The starting design was a 122-residue nanobody modelled against dTDP-4-dehydrorhamnose 3,5-epimerase from Leptospira kmetyi. All structures and outcomes described here were computed, and none was measured in an assay.

Target sequence: MVPGAVKAWKRHRRQTQNLTVPIGRVRFAIWDDREDSPTRGTVYMVELGRPDHYRRLRIPAGLWYGFCCLSPQPALIANCADLPHDPHDAELRPQDDARIPYSW

Starting nanobody: QVQLVETGGGLVQAGGSLRLSCAASGNSFRLFFMGWYRQAPGKQRELVAAIFVSGVAIYADSVQGRFTISRDNAKNAVYLQMNSLTPEDTAVYFCNADSNRSGIYRGTPDYWGQGTQVTVSS

Backbone model:
Amino acid sequence: MVPGAVKAWKRHRRQTQNLTVPIGRVRFAIWDDREDSPTRGTVYMVELGRPDHYRRLRIPAGLWYGFCCLSPQPALIANCADLPHDPHDAELRPQDDARIPYSW
Amino acid sequence: QVQLVETGGGLVQAGGSLRLSCAASGNSFRLFFMGWYRQAPGKQRELVAAIFVSGVAIYADSVQGRFTISRDNAKNAVYLQMNSLTPEDTAVYFCNADSNRSGIYRGTPDYWGQGTQVTVSS
């Protein structure tokens, strides 16, 4: 992932994402639009990367997420999902989707 | 005006398990994340895990795969299941919470519990 690049928005119906950033710095944004959620309409942000933020981020199924490379060097994002890849499990929205209260 | 009360600490042998619990009282429906920090003697307080109301969680690298954070939003409670404990996990574990509506995890919680001692013997 090159500096300044954005990849958004994606939602998995069943799969849980477990993400680390072993190289570079990445900001994740997570949007909850689930109908029965007490946090519907909320965007969460978390930064991962070395040296201060090397942590594992778990994103439950049903949440929208995207990320942006913040470092001047390319970033590597590692993902260990809890279920095998299923192309029917993922849903996409444009990065500039007006319904999402977040600007990249 | 949020009070956090930790329970579940104690003495355990290496390889053992403990479950920490923390309940929030007061106007707690506005808490966006709850979590656990720990502090060993002579060390700085460090993040263990945090969990948002939505279920999004963050784990420190040092506890990856051995600890699981969960929460019960109806009770405003957070739990830390600690497995495969080692003497290096010995610390005071602090429950924490942040009602910051910005949604940004910054590692600066508004509220702290008094702490519960976890001691892992070899």
């Amino acid at each position: 992932m090159v500096p300044g690049a954005v990849k958004a928005w994606k939602r998995h119906r069943r799969q849980t994402q477990n993400l680390t950033v072993p190289i570079g710095r990445v900001r994740f944004a997570i949007w909850d639009d689930r109908e029965d959620s007490p946090t519907r309409g909320t965007v969460y942000m978390v930064e991962l990367g070395r040296p201060d933020h090397y942590r594992r981020l778990r994103i439950p199924a049903g949440l929208w997420y995207g990320f942006c490379c913040l470092s001047p060097q390319p970033a590597l994002i590692a993902n260990c999902a809890d279920l095998p890849h299923d192309p029917h499990d993922a849903e996409l929205r444009p990065q500039d989707d007006a319904r999402i209260p977040y600007s990249w | 005006q949020v009070q956090l009360v930790e329970t579940g600490g104690g003495l355990v042998q290496a390889g053992g398990s403990l479950r920490l619990s923390c309940a929030a009282s007061g106007n707690s429906f506005r808490l966006f994340f709850m979590g656990w920090y720990r502090q060993a003697p002579g060390k700085q307080r460090e993040l263990v895990a945090a969990i948002f109301v939505s279920g999004v969680a963050i784990y420190a690298d040092s506890v990856q795969g051995r600890f699981t954070i969960s929460r019960d939003n109806a009770k405003n409670a957070v739990y830390l299941q600690m497995n495969s404990l080692t003497p290096e996990d010995t610390a005071v574990y602090f429950c924490n919470a942040d009602s910051n509506r910005s949604g940004i995890y910054r590692g600066t919680p508004d509220y702290w519990g008094q702490g519960t001692q976890v001691t892992v013997s070899s």

Residues are numbered sequentially along each chain, without an antibody numbering scheme. The nanobody sat against the edges of two target strands. In CDR2, A57 and Y59 paired backbone to backbone with target R58 and R56, while in CDR3, G103 and Y105 did so with target M45. Binder F32, F52 and S54 gathered around target Y44, and framework residues L47 and D61 met target R55 and Y54. Each new design was made from the best so far, termed the incumbent.

## Design 1: A57E and R101Y

A57 in CDR2 lay against target R58 and paired with its backbone, while R101 in CDR3 had no stable contact. Predicted affinity after both mutations stood above that of the starting design, and both were carried forward. E57 kept the pairing and added a salt bridge to R58, although binder G55 lost its hydrogen bond to that residue. Y101 stayed unengaged, making charge complementarity at 57 the likelier explanation.

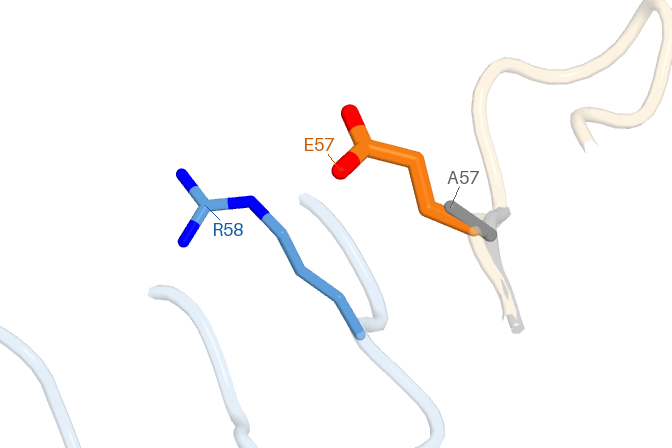
A57E beside target R58, with the old side chain gray, the new one orange and target residues blue, as in all close-ups. Each close-up shows one of several predicted models, with close polar atoms joined by dashes; the text counts only contacts that most of the models share.

## Design 2: I104V

I104 in CDR3 rested on target M45. The variant seemed, in the model, to bind about as strongly as the incumbent, which was retained. Valine still reached M45, so the extra carbon of isoleucine apparently contributed little.

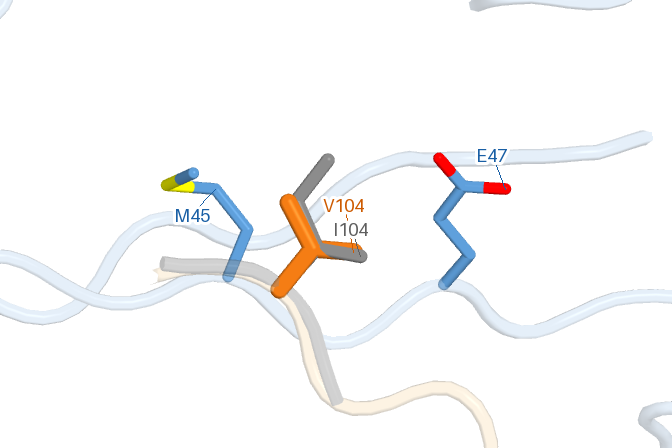
I104V with target M45 and E47.

## Design 3: R30Q

R30 in CDR1 had no lasting contact with the target. Against the incumbent, R30Q was a predicted tie and was not adopted. Glutamine only grazed target P38, consistent with a peripheral position.

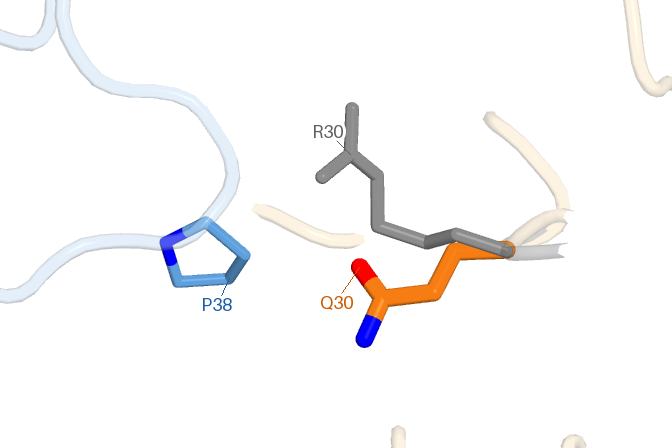
R30Q with target P38.

## Design 4: Y101L and Y105A

In CDR3, Y101 was unengaged and Y105 paired with the backbone of target M45. With these mutations, the binder was predicted to grip the target worse, and both were discarded. L101 reached target T42 and Y44, but A105 disengaged and binder G103 also lost its bond to M45. The tyrosine at 105 may have helped hold the loop in position for pairing.

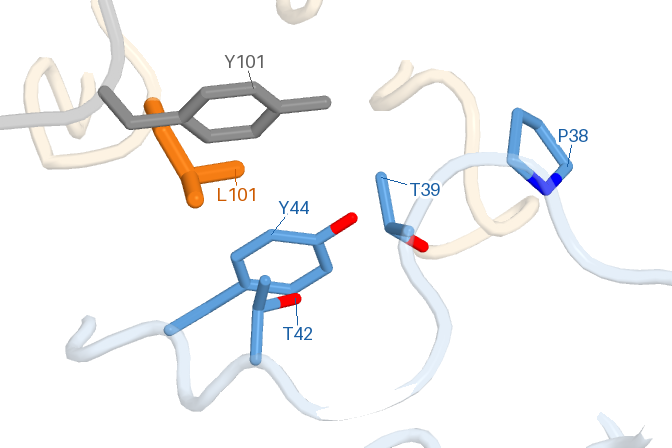
Y101L with target P38, T39, T42 and Y44.

## Design 5: S54N, N100G and I104F

S54 in CDR2 touched and hydrogen-bonded to target Y44, and its backbone bonded to target R34. In CDR3, N100 was unengaged and I104 met target M45. Computed affinity stood above that of the incumbent, and all three mutations were kept. N54 held the R34 bond and lay against target T39 and Y44, without the Y44 hydrogen bond. F104 extended to target E47, binder Y105 gained target V46, and G100 made no steady contact. Broader packing may have helped, but no single mutation could be credited.

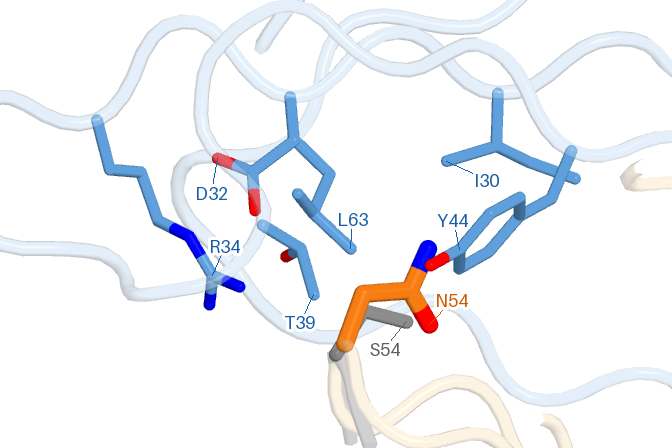
S54N with target I30, D32, R34, T39, Y44 and L63.

## Design 6: V53P

V53 in CDR2 touched target T39 and Y44. The proline variant appeared in the prediction to bind more strongly and became the incumbent. P53 kept only Y44, while binder F33 replaced F32 against that ring and binder F52 gained target V46. Proline restricts the backbone and may have steadied a favorable loop shape.

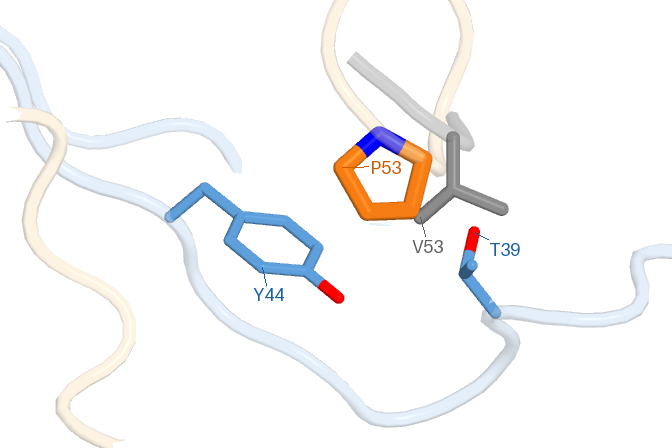
V53P with target T39 and Y44.

## Design 7: N54V and F104Q

N54 touched target Y44 and bonded through its backbone to R34, while F104 now spanned target R27, M45, V46 and E47. The pair likely tied with the incumbent on predicted binding and was set aside. V54 kept both interactions and added target D32 and L63, whereas Q104 met only M45. Either the changes offset each other or neither mattered much.

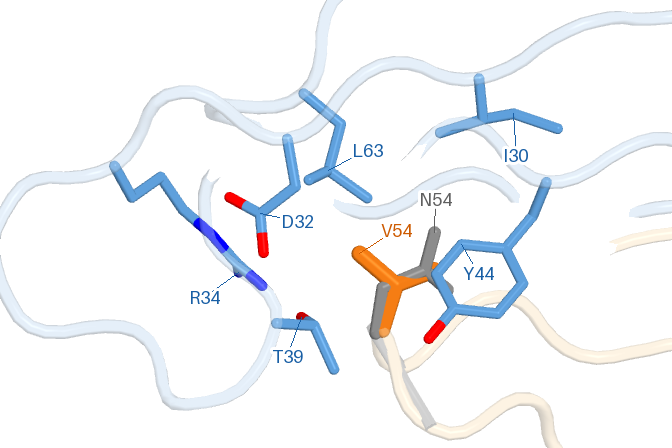
N54V with target I30, D32, R34, T39, Y44 and L63.

## Design 8: N54K and Y59F

N54 engaged target R34 and Y44, and Y59 in CDR2 lay against target R56 and paired with its backbone. This binder was predicted to grip far worse and was rejected. The model could not place it reliably, so no contacts could be assigned. A long, positive lysine near target R34 was a plausible cause, since Y59F removed only a hydroxyl.

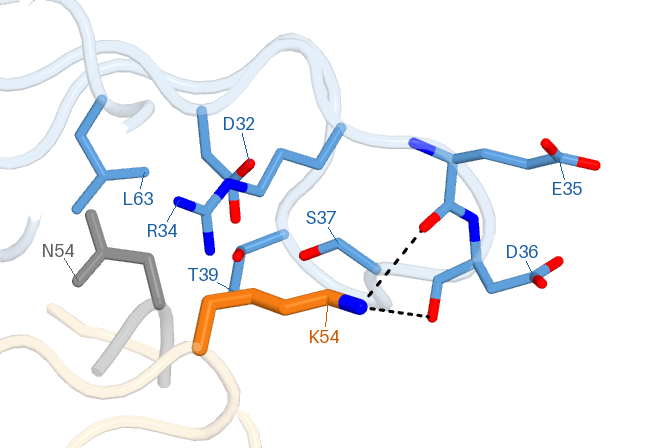
N54K with target D32, R34, E35, D36, S37, T39 and L63.

## Design 9: R30S and F104R

In the incumbent, R30 hydrogen-bonded to the backbone of target P38, and F104 covered target R27 and M45 through E47. Predicted affinity stood level with that of the incumbent, which remained. S30 disengaged and R104 kept only M45, suggesting that the lost contacts were dispensable.

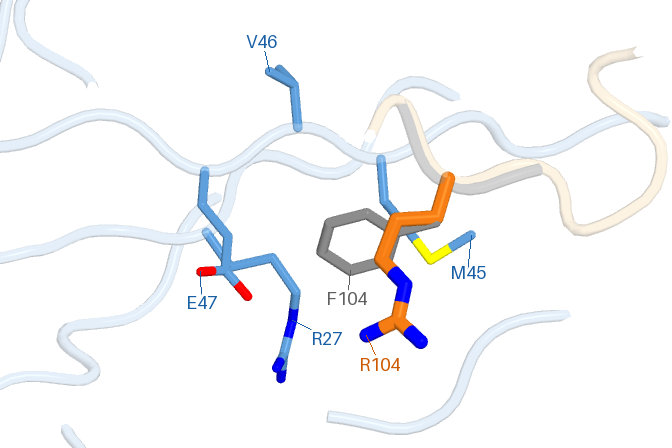
F104R with target R27, M45, V46 and E47.

## Design 10: G103R

G103 in CDR3 paired with the backbone of target M45. The modelled variant seemed to bind about as strongly as the incumbent and was not kept. Arginine preserved the pairing and lay along target T42 and Y44. There was evidently room for a side chain, though little reward for one.

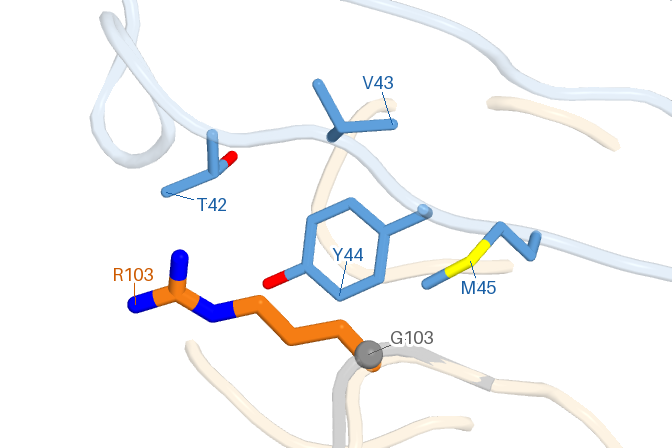
G103R with target T42, V43, Y44 and M45.

## Design 11: F52V, N54Y and E57Y

In CDR2, F52 touched target Y44 and V46, N54 engaged target R34 and Y44, and E57 held target R58 by backbone pairing and a salt bridge. Against the incumbent, the combination lost heavily on predicted binding and was dropped. The nanobody adopted a different pose, with V52 disengaged, Y54 among target I30, Y44, P60 and L63, and Y57 against target R56 and R58. These contacts apparently could not replace the aromatic packing at 52 and the interactions of E57.

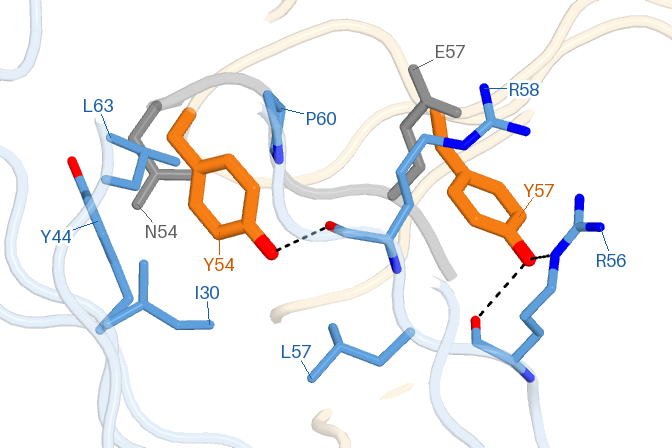
N54Y and E57Y with target I30, Y44, R56, L57, R58, P60 and L63.

## Design 12: F52W

F52 lay against target Y44 and V46. With tryptophan there, the computed grip was about the same, and the incumbent stayed. W52 kept both partners and added target I30, so this hydrophobic patch seemed to accept a larger ring without benefiting from it.

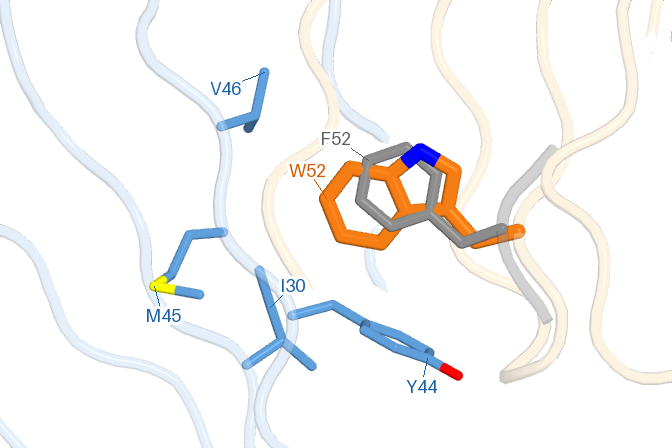
F52W with target I30, Y44, M45 and V46.

## Design 13: Y59R and G103A

Y59 rested on target R56 and paired with its backbone, and G103 paired with target M45. Predicted affinity fell far below that of the incumbent, and neither mutation was kept. R59 retained only the backbone bond, A103 disengaged, and binder Y105 lost its bond to M45. Repulsion from target R56 and the loss of CDR3 pairing may both have contributed. Size at 103 was an unlikely cause, as arginine had fitted there.

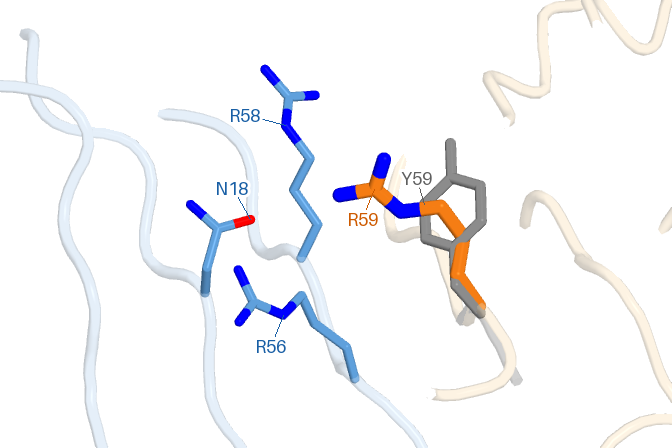
Y59R with target N18, R56 and R58.

## Design 14: Y59E

Y59, the CDR2 partner of target R56, was mutated alone. The variant was predicted to bind about as strongly as the incumbent and was not adopted. E59 kept the backbone pairing and exchanged ring packing for a salt bridge to R56, apparently an even trade.

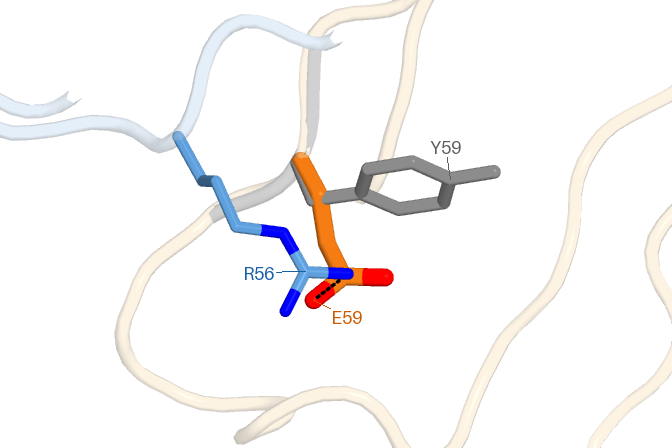
Y59E with target R56.

## Design 15: N54T and F104W

N54 met target R34 and Y44, and F104 covered target R27 and M45 through E47. The prediction was a likely tie, leaving the incumbent in place. T54 kept its predecessor's interactions and added target D32, while W104 matched the contacts of phenylalanine. Both mutations thus appeared conservative.

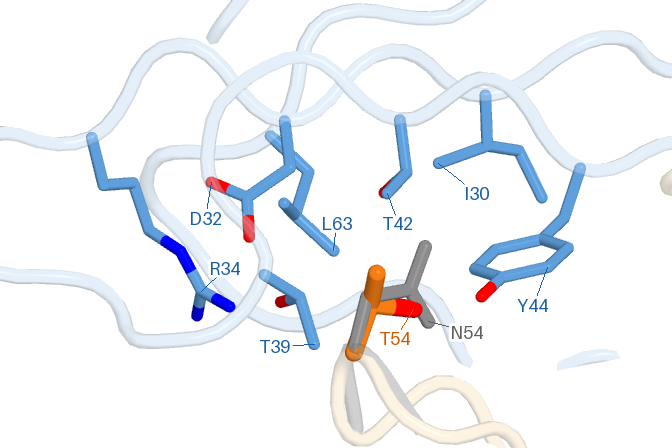
N54T with target I30, D32, R34, T39, T42, Y44 and L63.

## Design 16: V56P and G103W

V56 in CDR2 touched target I30 and L57, and G103 paired with target M45. With both mutated, the modelled grip was far worse, and the design was discarded. P56 left L57 for target P60 and L63 while keeping I30. W103 stayed paired and reached target V46, but binder Y105 lost both M45 and V46. Proline may have distorted CDR2, or tryptophan may have displaced Y105.

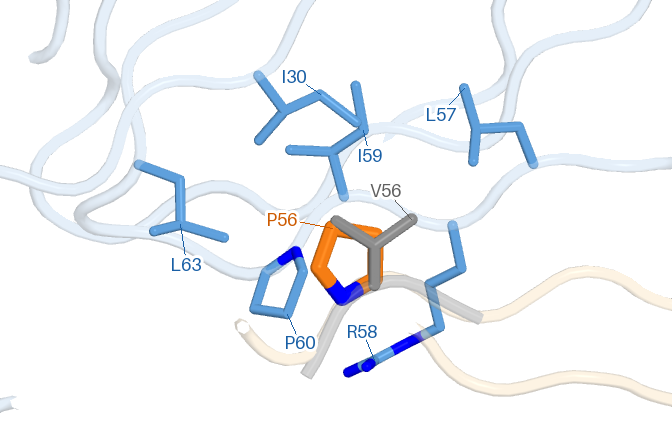
V56P with target I30, L57, R58, I59, P60 and L63.

## Design 17: F52Y and G103L

F52 touched target Y44 and V46, near the pairing of G103 with target M45. Computed affinity stood below that of the incumbent, which was retained. Y52 gave up V46 and hydrogen-bonded to the M45 backbone, while both L103 and binder Y105 lacked their backbone bonds to that residue. The new hydroxyl may have competed with CDR3 for the strand edge, although leucine could also have been responsible.

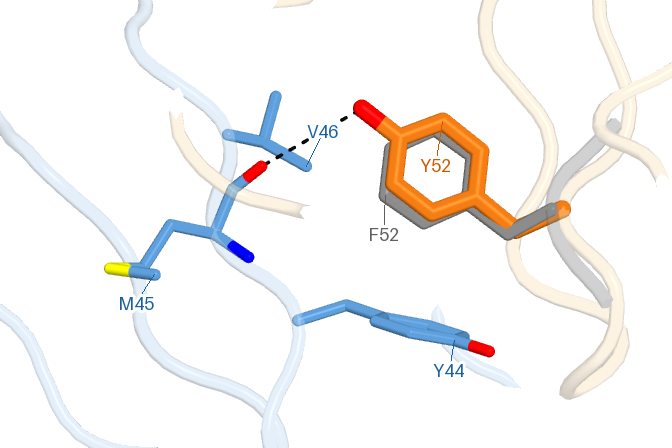
F52Y with target Y44, M45 and V46.

## Design 18: G103V and F104Q

G103 paired with target M45, and F104 spanned target R27 and M45 through E47. The variant seemed in the model to bind about as strongly as the incumbent and was set aside. V103 remained paired and touched target Y44 and M45, while Q104 met only M45. Backbone pairing appeared to matter more than these side chains.

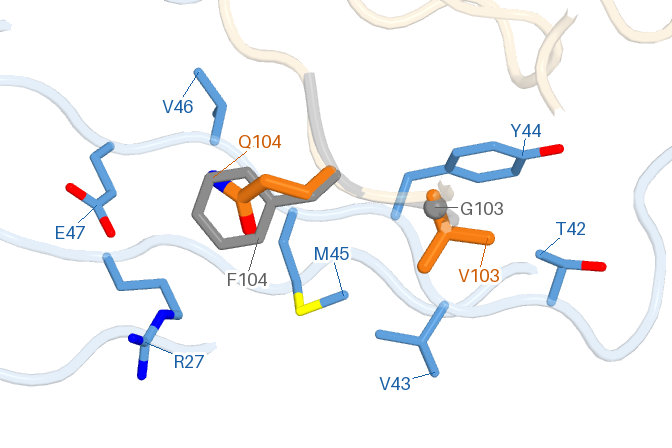
G103V and F104Q with target R27, T42, V43, Y44, M45, V46 and E47.

## Design 19: G55A, Y59F and S102Y

G55 in CDR2 brushed target P60, Y59 engaged target R56, and S102 in CDR3 grazed target M45. Against the incumbent, these mutations likely tied on predicted binding, and none was kept. A55 and Y102 remained marginal, and F59 reproduced the tyrosine's contacts. The hydroxyl thus seemed unnecessary, pointing further to N54K as the cause of the loss in design 8.

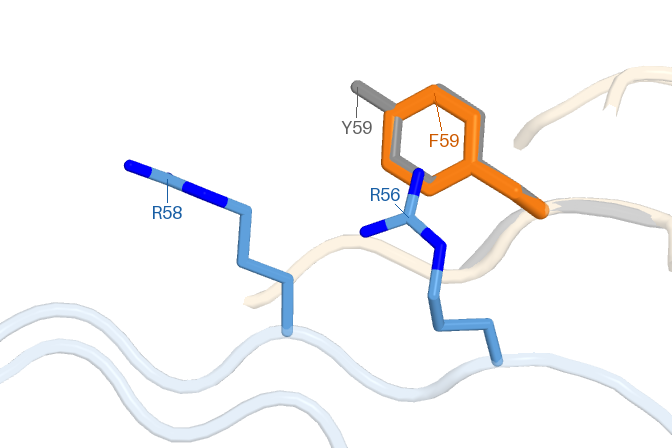
Y59F with target R56 and R58.

## Final design and target preferences

The best overall was design 6, carrying V53P, S54N, A57E, N100G, R101Y and I104F. It was predicted to bind far better than the starting nanobody, with a confidently modelled interface.

Final nanobody: QVQLVETGGGLVQAGGSLRLSCAASGNSFRLFFMGWYRQAPGKQRELVAAIFPNGVEIYADSVQGRFTISRDNAKNAVYLQMNSLTPEDTAVYFCNADSGYSGFYRGTPDYWGQGTQVTVSS

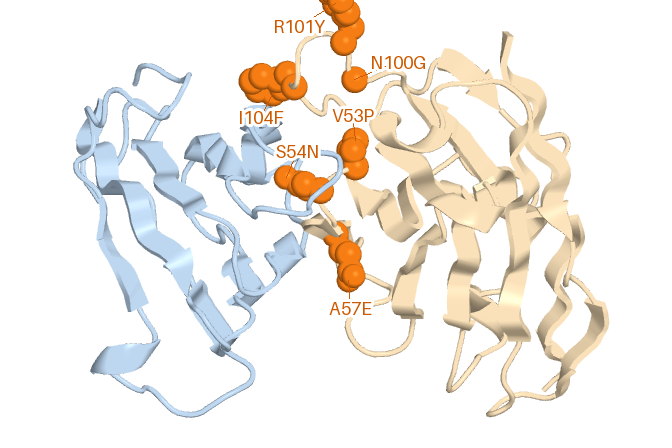
The final complex, with the target pale blue, the binder pale orange and side chains that differ from the start as orange spheres.

The predictions favored a binder that paired with both strand edges, using positions 57 and 59 against target R58 and R56, and positions 103 and 105 against target M45. Every design that lost the bond between 105 and M45 fared worse. Around these pairings, the favored side chains were glutamate at 57, an aromatic ring or glutamate at 59, and tyrosine at 105. The hydrophobic surface of target I30, Y44 and V46 suited phenylalanine or tryptophan at 52, proline at 53 and valine at 56. Position 54 accepted compact, uncharged residues that kept the backbone bond to target R34. Positions 30 and 104 were permissive, and 103 tolerated arginine or valine with its pairing intact.

The predictions argued against positive charge at 54 or 59, near the target's arginines, and against valine or tyrosine at 52, proline at 56 and alanine at 105, although each was tested only alongside other mutations. Added side-chain contacts did not compensate for disrupted backbone pairing.